# Reading a nanobody interface on an RNA phosphodiesterase

The target is the RNA 2',3'-cyclic phosphodiesterase of Alcanivorax: MRCFIGIPVTDALADQCVTLSHSMGRATPIANLHLTLAFLGEQTQSALSQLHGSLTELAGENPPFQQLLNRCEPFPQEQGPFMALTGAACPALKQLHHDLWLCLQGYGFSPEERPFRPHITLAKPGLTQTPFKAIGDWVLPVNTLVLYRSELGEPFPSYEPLAQFPLLAGD

The starting binder is a 116-residue nanobody (VHH): QLQLVESGGGLVQAGGSMRLSCAASGSIRNSIMGWHRQAPGKQRELVAAILDETTMYDDSVKGRFTISRDNTKNTVYLQMNSLKVEDTAVYYCARENGDGGDWDYWGQGTQVTVSS

The predicted pose of the binder on its target:
Amino acid sequence: MRCFIGIPVTDALADQCVTLSHSMGRATPIANLHLTLAFLGEQTQSALSQLHGSLTELAGENPPFQQLLNRCEPFPQEQGPFMALTGAACPALKQLHHDLWLCLQGYGFSPEERPFRPHITLAKPGLTQTPFKAIGDWVLPVNTLVLYRSELGEPFPSYEPLAQFPLLAGD
Amino acid sequence: QLQLVESGGGLVQAGGSMRLSCAASGSIRNSIMGWHRQAPGKQRELVAAILDETTMYDDSVKGRFTISRDNTKNTVYLQMNSLKVEDTAVYYCARENGDGGDWDYWGQGTQVTVSS
């Protein structure tokens, strides 16, 4: 099964994302809004079960925090093809991403060669959308990691939460 | 599992034309499909993308390159005209995954070499 680890977008930020994407073509469904930390590719249930304890421990050793996404812009390139909220990773997000990849490398995963770029995809290009750029204060509360199953679908994939890993340090 | 296979690359003189093809093992309908290239010592860059009737091009290829698709053959094409030596690169076909605004399915690439 295709899997990735991400941070869910909830409540206030999800509402803000929907408001921004209202004028965009092919808006990401609210249930699909997330910030990806690691793409795992095709995995067996056995491989995922082996990660569960390590992900629980990793998440529990990190305190919850907030991540600012201060730009709304075409992504991953200046011409798109997506529209996203973006921003520089705060120190806590850098630490979480680093710790996650150290854990994953212990299971034989390789990190992406490209630098980590935090983002939440708002939309794909549509028939009526004109790309734009904006500056804002979009705040992502980071309280849990989610292991998602991704199934191909049209017009968007379907994401199923397989497991949740709360960030507990500093509770 | 979607597989992407590029073909049509090779050697061509500057000012010439070339057509690349990308055959997909499954439906490309309602997917963003893209052509990327990587020149020696450079990072991979998006050259052109297509979703339904909408196309997007890098400024360096606008007016010279045309992306198109055939949904019945699950194939994406890149028509490259007025080729320049600077267009020399490995060209990759890709499909977006929809989970974070990234390209998740990649072909192995096809070499395009433009000689002066």
């Amino acid at each position: 099964m295709r899997c990735f680890i991400g941070i869910p977008v909830t409540d206030a930020l999800a509402d803000q994302c929907v408001t921004l994407s209202h004028s965009m073509g092919r808006a990401t469904p609210i249930a699909n809004l997330h910030l990806t930390l690691a793409f795992l590719g095709e995995q067996t249930q056995s491989a995922l079960s082996q990660l569960h304890g390590s992900l629980t421990e990793l998440a529990g050793e990190n305190p919850p925090f907030q991540q600012l996404l201060n730009r709304c812009e075409p992504f991953p390139q200046e011409q798109g093809p997506f529209m996203a909220l973006t921003g520089a990773a705060c120190p806590a997000l850098k630490q979480l991403h680093h710790d996650l990849w150290l854990c994953l490398q212990g299971y034989g995963f390789s990190p992406e060669e490209r630098p980590f770029r935090p983002h939440i995809t708002l939309a794909k290009p549509g028939l009526t959308q004109t790309p734009f750029k904006a500056i804002g204060d979009w705040v992502l509360p980071v309280n849990t990691l989610v292991l998602y199953r991704s199934e191909l679908g049209e017009p968007f994939p379907s994401y199923e939460p397989l497991a949740q890993f709360p960030l507990l340090a500093g509770d | 599992q979607l597989q992407l296979v590029e073909s049509g690359g090779g050697l061509v003189q500057a000012g010439g034309s070339m057509r690349l093809s990308c055959a997909a093992s499954g439906s490309i309908r309602n997917s963003i499909m893209g052509w990327h290239r990587q020149a020696p010592g450079k990072q991979r860059e998006l050259v052109a993308a297509i979703l339904d009737e909408t196309t997007m091009y890098d400024d360096s290829v606008k007016g010279r390159f045309t992306i198109s698709r055939d949904n019945t053959k699950n194939t994406v094409y890149l028509q490259m005209n007025s080729l320049k030596v600077e267009d020399t690169a490995v060209y990759y076909c890709a499909r977006e995954n929809g989970d974070g605004g990234d390209w998740d399915y990649w072909g192995q690439g096809t070499q395009v070499t433009v000689s002066s």

Residues are numbered sequentially along each chain, not by an antibody scheme. Every structure and outcome here is a computational prediction, not a measurement.

The site combines target strands, carrying R2, H34, F39, F82 and H119, with loops carrying R26, P81, K124 and L152 through P155. At the start, the binder's CDR3 reaches across the strands, while CDR1 and CDR2 mostly face the loops.

## CDR1 and CDR2 beside the target's R26

With N30E and I32Y together in CDR1, is the variant predicted to be a stronger binder than the start, or a weaker one? A stronger one.

The binder's N30 only grazes the target. E30 forms a salt bridge with the target's R26, makes a backbone hydrogen bond to K124 and rests against E154 and P155. Y32 keeps the isoleucine's target partners, P81, F82 and K124. The new charge pair is a plausible source of the gain, but the two replacements cannot be separated here. Both are carried forward.

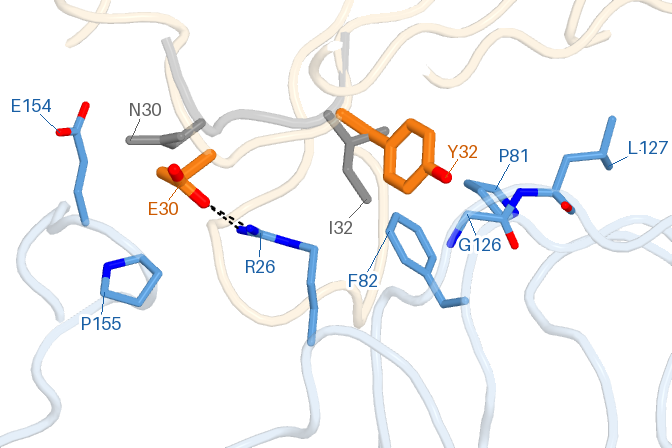
N30E and I32Y near the target's R26, P81, F82, E154 and P155, with old side chains gray, new ones orange and target residues blue. The close-ups each come from a single predicted structure, whose polar contacts are dashed; the text follows the consensus of the predictions, so the two can differ.

Suppose a colleague expects L51E, in CDR2, to bind more poorly than the best design so far. Does the prediction agree? Yes, it does.

The binder's L51 lies against the target's R26. Glutamate keeps that contact and adds salt bridges to R26 and K124, but the pose moves, and the binder's E30 and G98 lose their backbone hydrogen bonds to K124. The new charge pairs may cost more in fit than they return, so L51 stays.

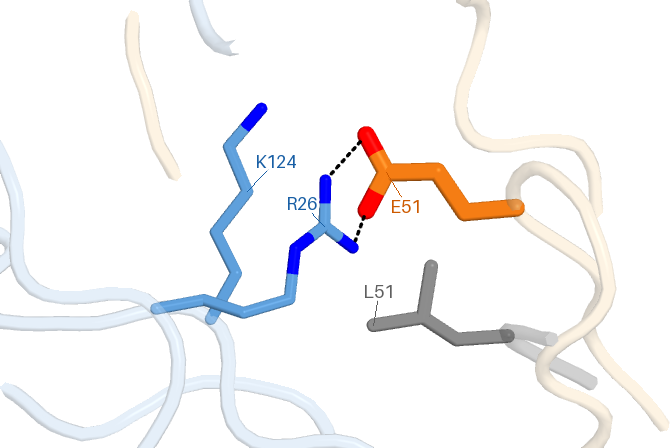
L51E beside the target's R26 and K124.

What does L51I do to predicted affinity? It leaves it about unchanged.

Isoleucine still meets the target's R26 and also touches K124. It matches leucine in size and hydrophobicity, which probably lets either lie along the hydrocarbon stems of these basic residues. The design keeps leucine.

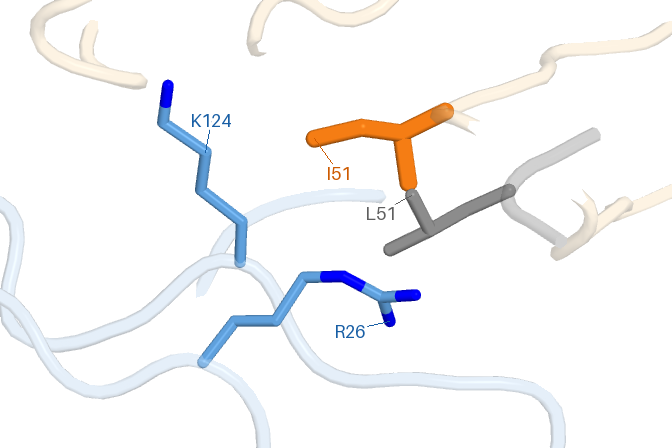
L51I with the target's R26 and K124.

## The target's strands and flanking loops

What would you expect from D102Y in CDR3? Expect stronger binding, probably.

The binder's D102 has mixed surroundings: a salt bridge with the target's R114, but a like charge nearby in E112. Tyrosine gives up both and settles against T36, F39, E112 and H119. The pose adjusts, and the binder's D99 gains hydrogen bonds to the target's H34 and T36, though a few loop contacts lapse. A broad, neutral ring seems to suit this patch better than a small acid. Y102 is adopted.

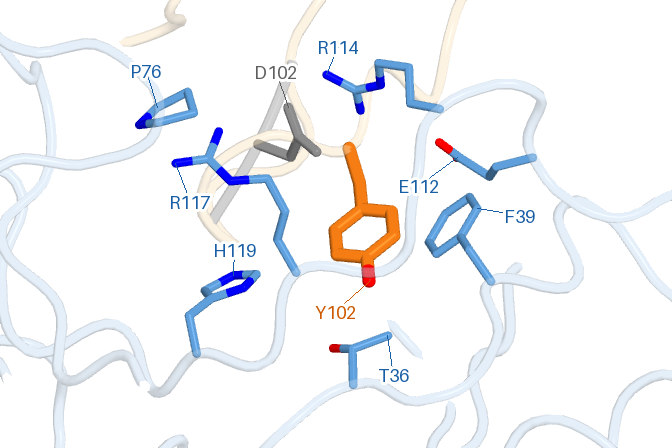
D102Y among the target's T36, F39, E112, R114 and H119.

Would you call Y32L, in CDR1, beneficial, detrimental or neutral? Neutral, by prediction.

In the current pose, the binder's Y32 leans only on the target's P81. Leucine touches both P81 and F82, and the salt bridge from binder E30 to target R26, absent in the best design so far, returns without a net benefit. This hydrophobic patch apparently does not require an aromatic partner. Y32 remains.

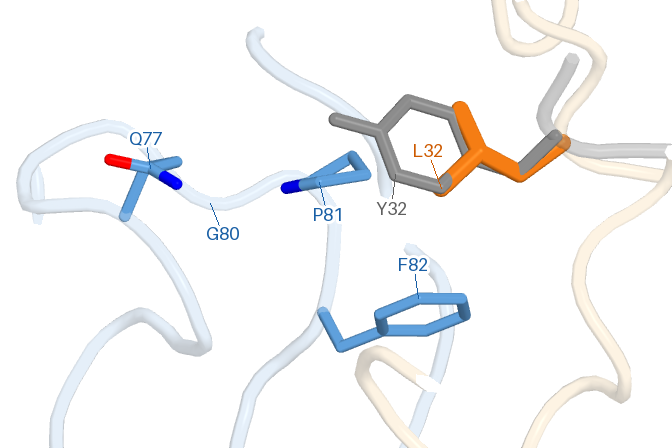
Y32L near the target's Q77, G80, P81 and F82.

Which word fits the modelled binding of E30R, also in CDR1: stronger or weaker? Weaker, by a wide margin.

The binder's E30 sits close to the target's acidic E154, and arginine turns that repulsion into a salt bridge. However, it gives up the backbone hydrogen bond to K124 and the packing on P155. Hydrogen bonds from binder S27 to target E154 and from binder D99 to target H119 also disappear. With the target's R26 and K124 nearby, the wider neighborhood may prefer an acid. E30 is retained.

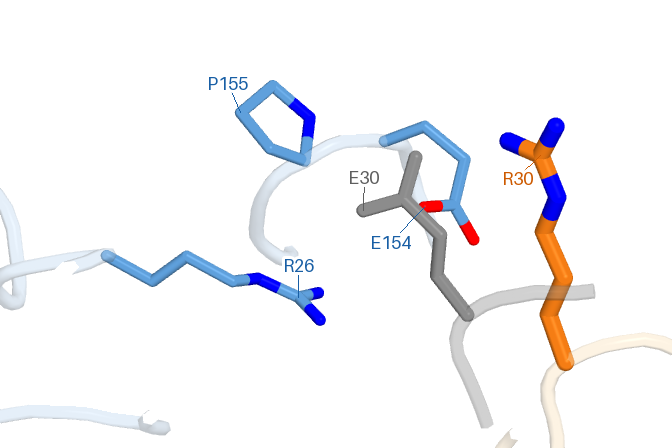
E30R with the target's R26, E154 and P155.

## In and around CDR3

Does R95Y, at the base of CDR3, make a stronger or a weaker predicted binder? A stronger one.

Both side chains rest on the target's L152, and an aromatic ring is plausibly a better neighbor for leucine than a charged group. The gain may also be indirect: the binder's R29 and E30 form salt bridges with the target's E154 and R26, respectively, and binder N97 hydrogen-bonds to target K124. Y95 joins the design.

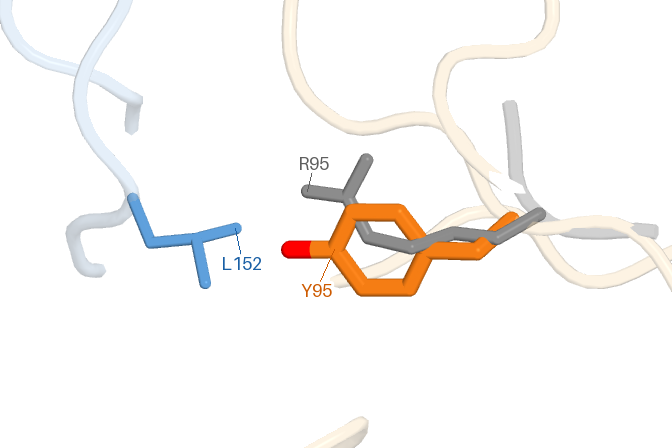
R95Y next to the target's L152.

Is it true that Y95N is computed to bind more poorly than the best design so far? Yes, far more poorly.

Asparagine makes no lasting contact with the target. The binder shifts, and its S27 and R29 lose their links to the target's E154. Arginine and tyrosine both reach L152 while this short, polar residue does not, suggesting that reach matters here. Y95 stays.

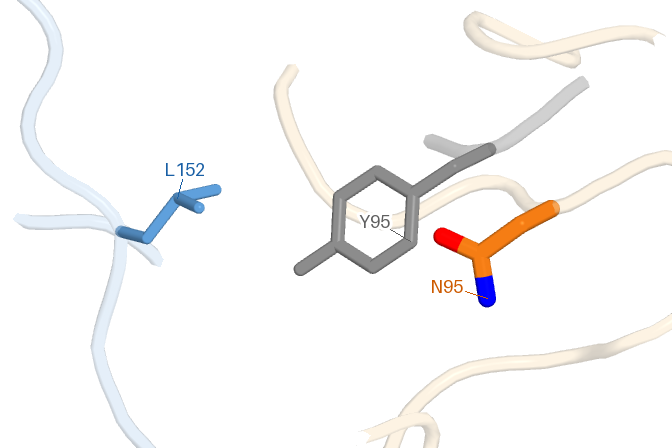
Y95N next to the target's L152.

What does E96K, one step along CDR3, do to computed affinity? It raises it.

Both residues lie against the target's F82, and the salt bridge that E96 makes with target K124 in the starting design is already absent. Farther along the loop, hydrogen bonds rearrange: the binder's G100 and G101 now make backbone bonds to the target's T121 and H119, respectively, while D99 trades its backbone bonds to those two for a side-chain bond to H119. The loop may be better seated, although the direct contacts do not explain the preference for lysine. K96 is carried forward.

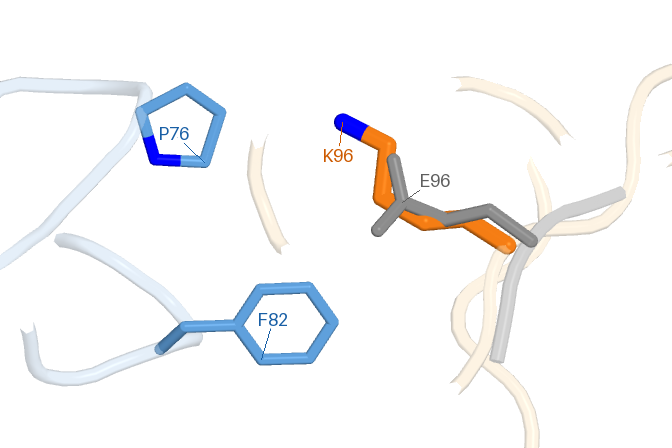
E96K near the target's P76 and F82.

What would you expect if Y102M and D104V were applied together in CDR3? Expect much weaker binding.

In the best design so far, Y102 covers the target's T36 and F39, and D104 makes a backbone hydrogen bond to the target's R2. The variant cannot be placed reliably on the target, so its contacts are unknown. Losing the ring, losing an acid near R2, or both could be responsible. Neither replacement is kept.

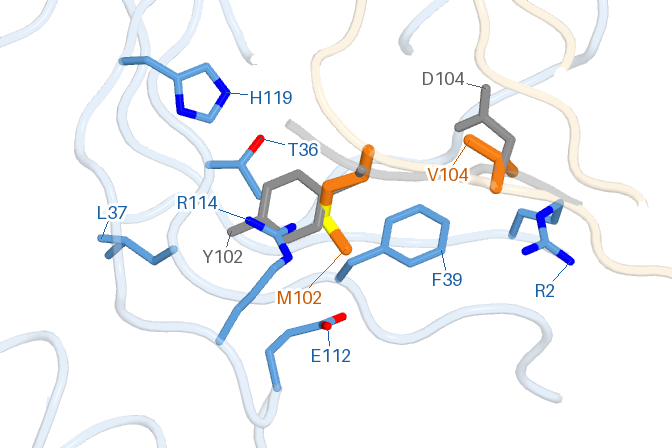
Y102M and D104V laid onto the earlier design's pose, near the target's R2, T36, F39 and H119.

Is Y32F in CDR1, combined with Y102L in CDR3, beneficial, detrimental or neutral? Strongly detrimental in the prediction.

No dependable binding arrangement emerges. Phenylalanine removes only a hydroxyl from the ring facing the target's P81 and F82, whereas leucine removes the ring facing T36 and F39. That makes position 102 the likelier cause, but a paired change cannot establish it. Both tyrosines stay.

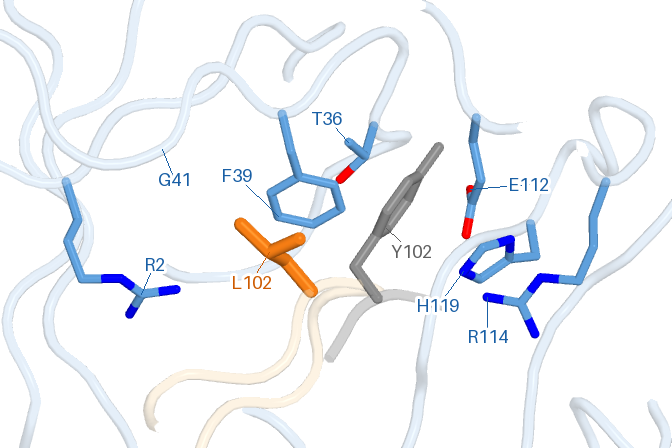
Y102L among the target's T36, F39, E112, R114 and H119.

Is predicted binding stronger or weaker with G98A in CDR3? Much weaker.

The binder's G98 just brushes the target's T121, P157 and Y159. Alanine packs against P157, but the salt bridge from binder E30 to target K124 is lost, as is a hydrogen bond from framework Q43 to target E113. Glycine fits tight spaces and allows unusual backbone angles, and the loop may depend on either property. G98 is retained.

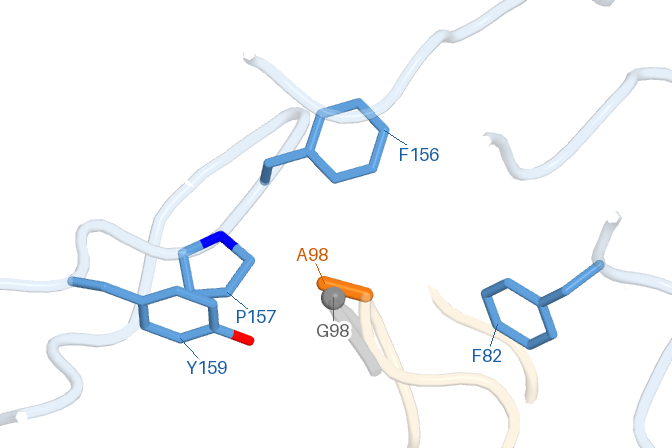
G98A beside the target's F82, F156, P157 and Y159.

Which better describes the variant with R29G in CDR1 and G98T in CDR3: a stronger binder or a weaker one? A far weaker one, as modelled.

The binder's R29 only skims the target's E154 at this stage, and G98 is also lightly engaged, yet the variant has no trustworthy pose. Branched threonine could aggravate whatever alanine disturbs, though a glycine at 29 might also loosen CDR1. Both replacements are dropped.

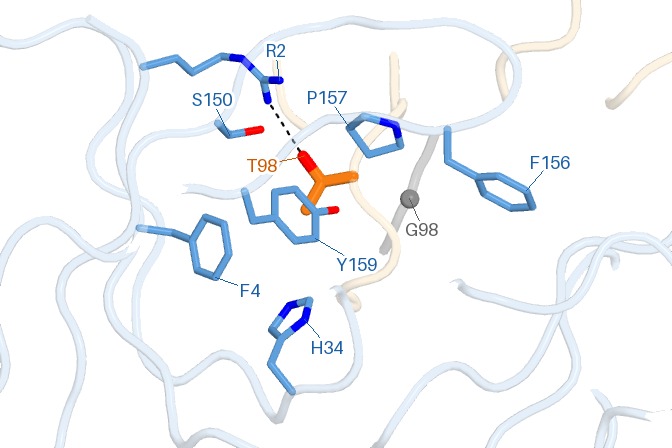
G98T near the target's H34, F156, P157 and Y159.

## The rim of the interface

A colleague suspects that S27K, in CDR1, weakens binding. Does the prediction bear that out? No, computed binding is comparable.

The binder's S27 hydrogen-bonds to the target's E154. Lysine lies against that glutamate without forming a salt bridge, and binder E30 loses its bridge to target K124. Placing opposite charges close together does not guarantee that they pair. S27 stays.

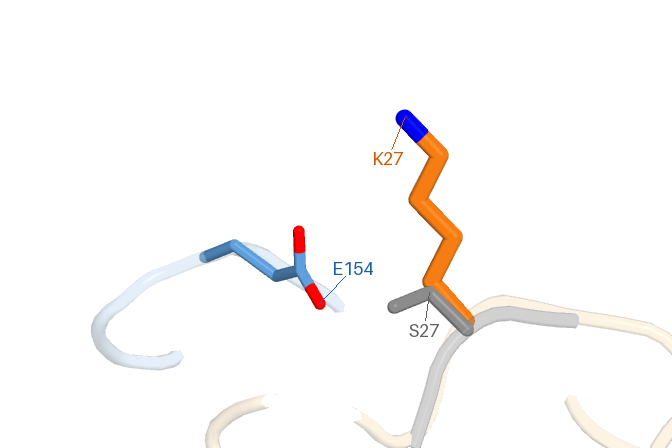
S27K beside the target's E154.

What do D52I in CDR2 and Y105A in CDR3 together do to predicted affinity? They lower it sharply.

Position 52 exchanges a salt bridge with the target's R26 for hydrophobic contact with L127. At 105, a ring resting on the target's R2 becomes a methyl group that scarcely reaches R2 or L152. CDR1 gains backbone hydrogen bonds to target E154, but its E30 loses both its packing and its bridge to K124. Either replacement could account for the decline, and neither is kept.

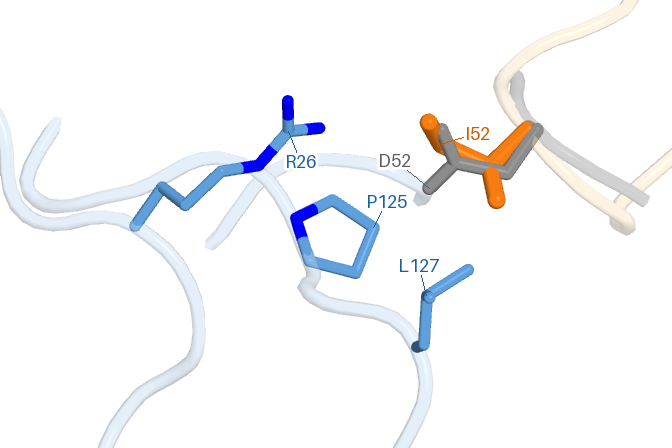
D52I with the target's R26, P125 and L127.

What would you expect from Y32W in CDR1? Expect much weaker binding.

The binder's Y32 now sits against the target's P81 and F82. With tryptophan, the binder's placement is too uncertain for contacts to be read. Since both leucine and tyrosine are accommodated, the double ring may simply be too bulky. Y32 remains.

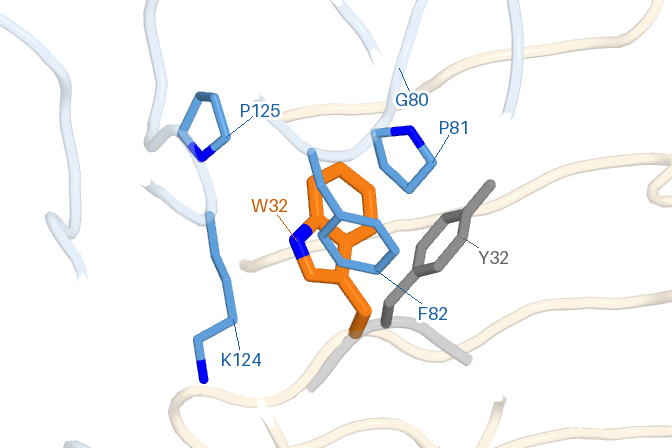
Y32W near the target's G80, P81, F82, K124 and P125.

## The whole interface

The best design overall is the E96K variant, which also carries N30E, I32Y, R95Y and D102Y. It has a confidently modelled interface and is predicted to bind far better than the start.

Its sequence is: QLQLVESGGGLVQAGGSMRLSCAASGSIRESYMGWHRQAPGKQRELVAAILDETTMYDDSVKGRFTISRDNTKNTVYLQMNSLKVEDTAVYYCAYKNGDGGYWDYWGQGTQVTVSS

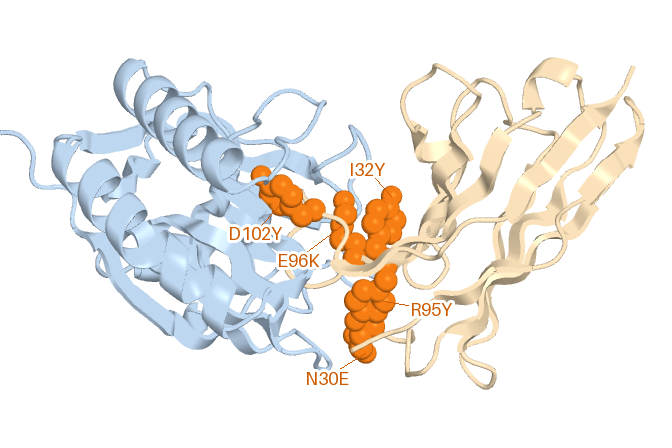
The final complex, with the target pale blue, the binder pale orange and side chains that differ from the start as orange spheres.

Against this target, the predictions favor a CDR3 with packing residues on either side of a hydrogen-bonding turn. Tyrosine at 95 reaches the target's L152, lysine is preferred to glutamate at 96 beside F82, and tyrosine at 102 covers T36 and F39. Between them, position 98 fares best as glycine, and the binder's D99, G100 and G101 bond to the target's H34, T36, H119 and T121.

In CDR1 and CDR2, they favor an acid at 30 facing the target's R26 and K124, tyrosine or leucine at 32 on P81 and F82, and leucine or isoleucine at 51.

They disfavor arginine at binder position 30, tryptophan at 32, glutamate at 51, a short polar residue at 95 and added bulk at 98. Keeping the binder's D52, D104 and Y105 also looks prudent, although each is replaced only as part of a pair. Above all, the predictions favor preserving the surrounding hydrogen bonds over adding a salt bridge that disrupts them.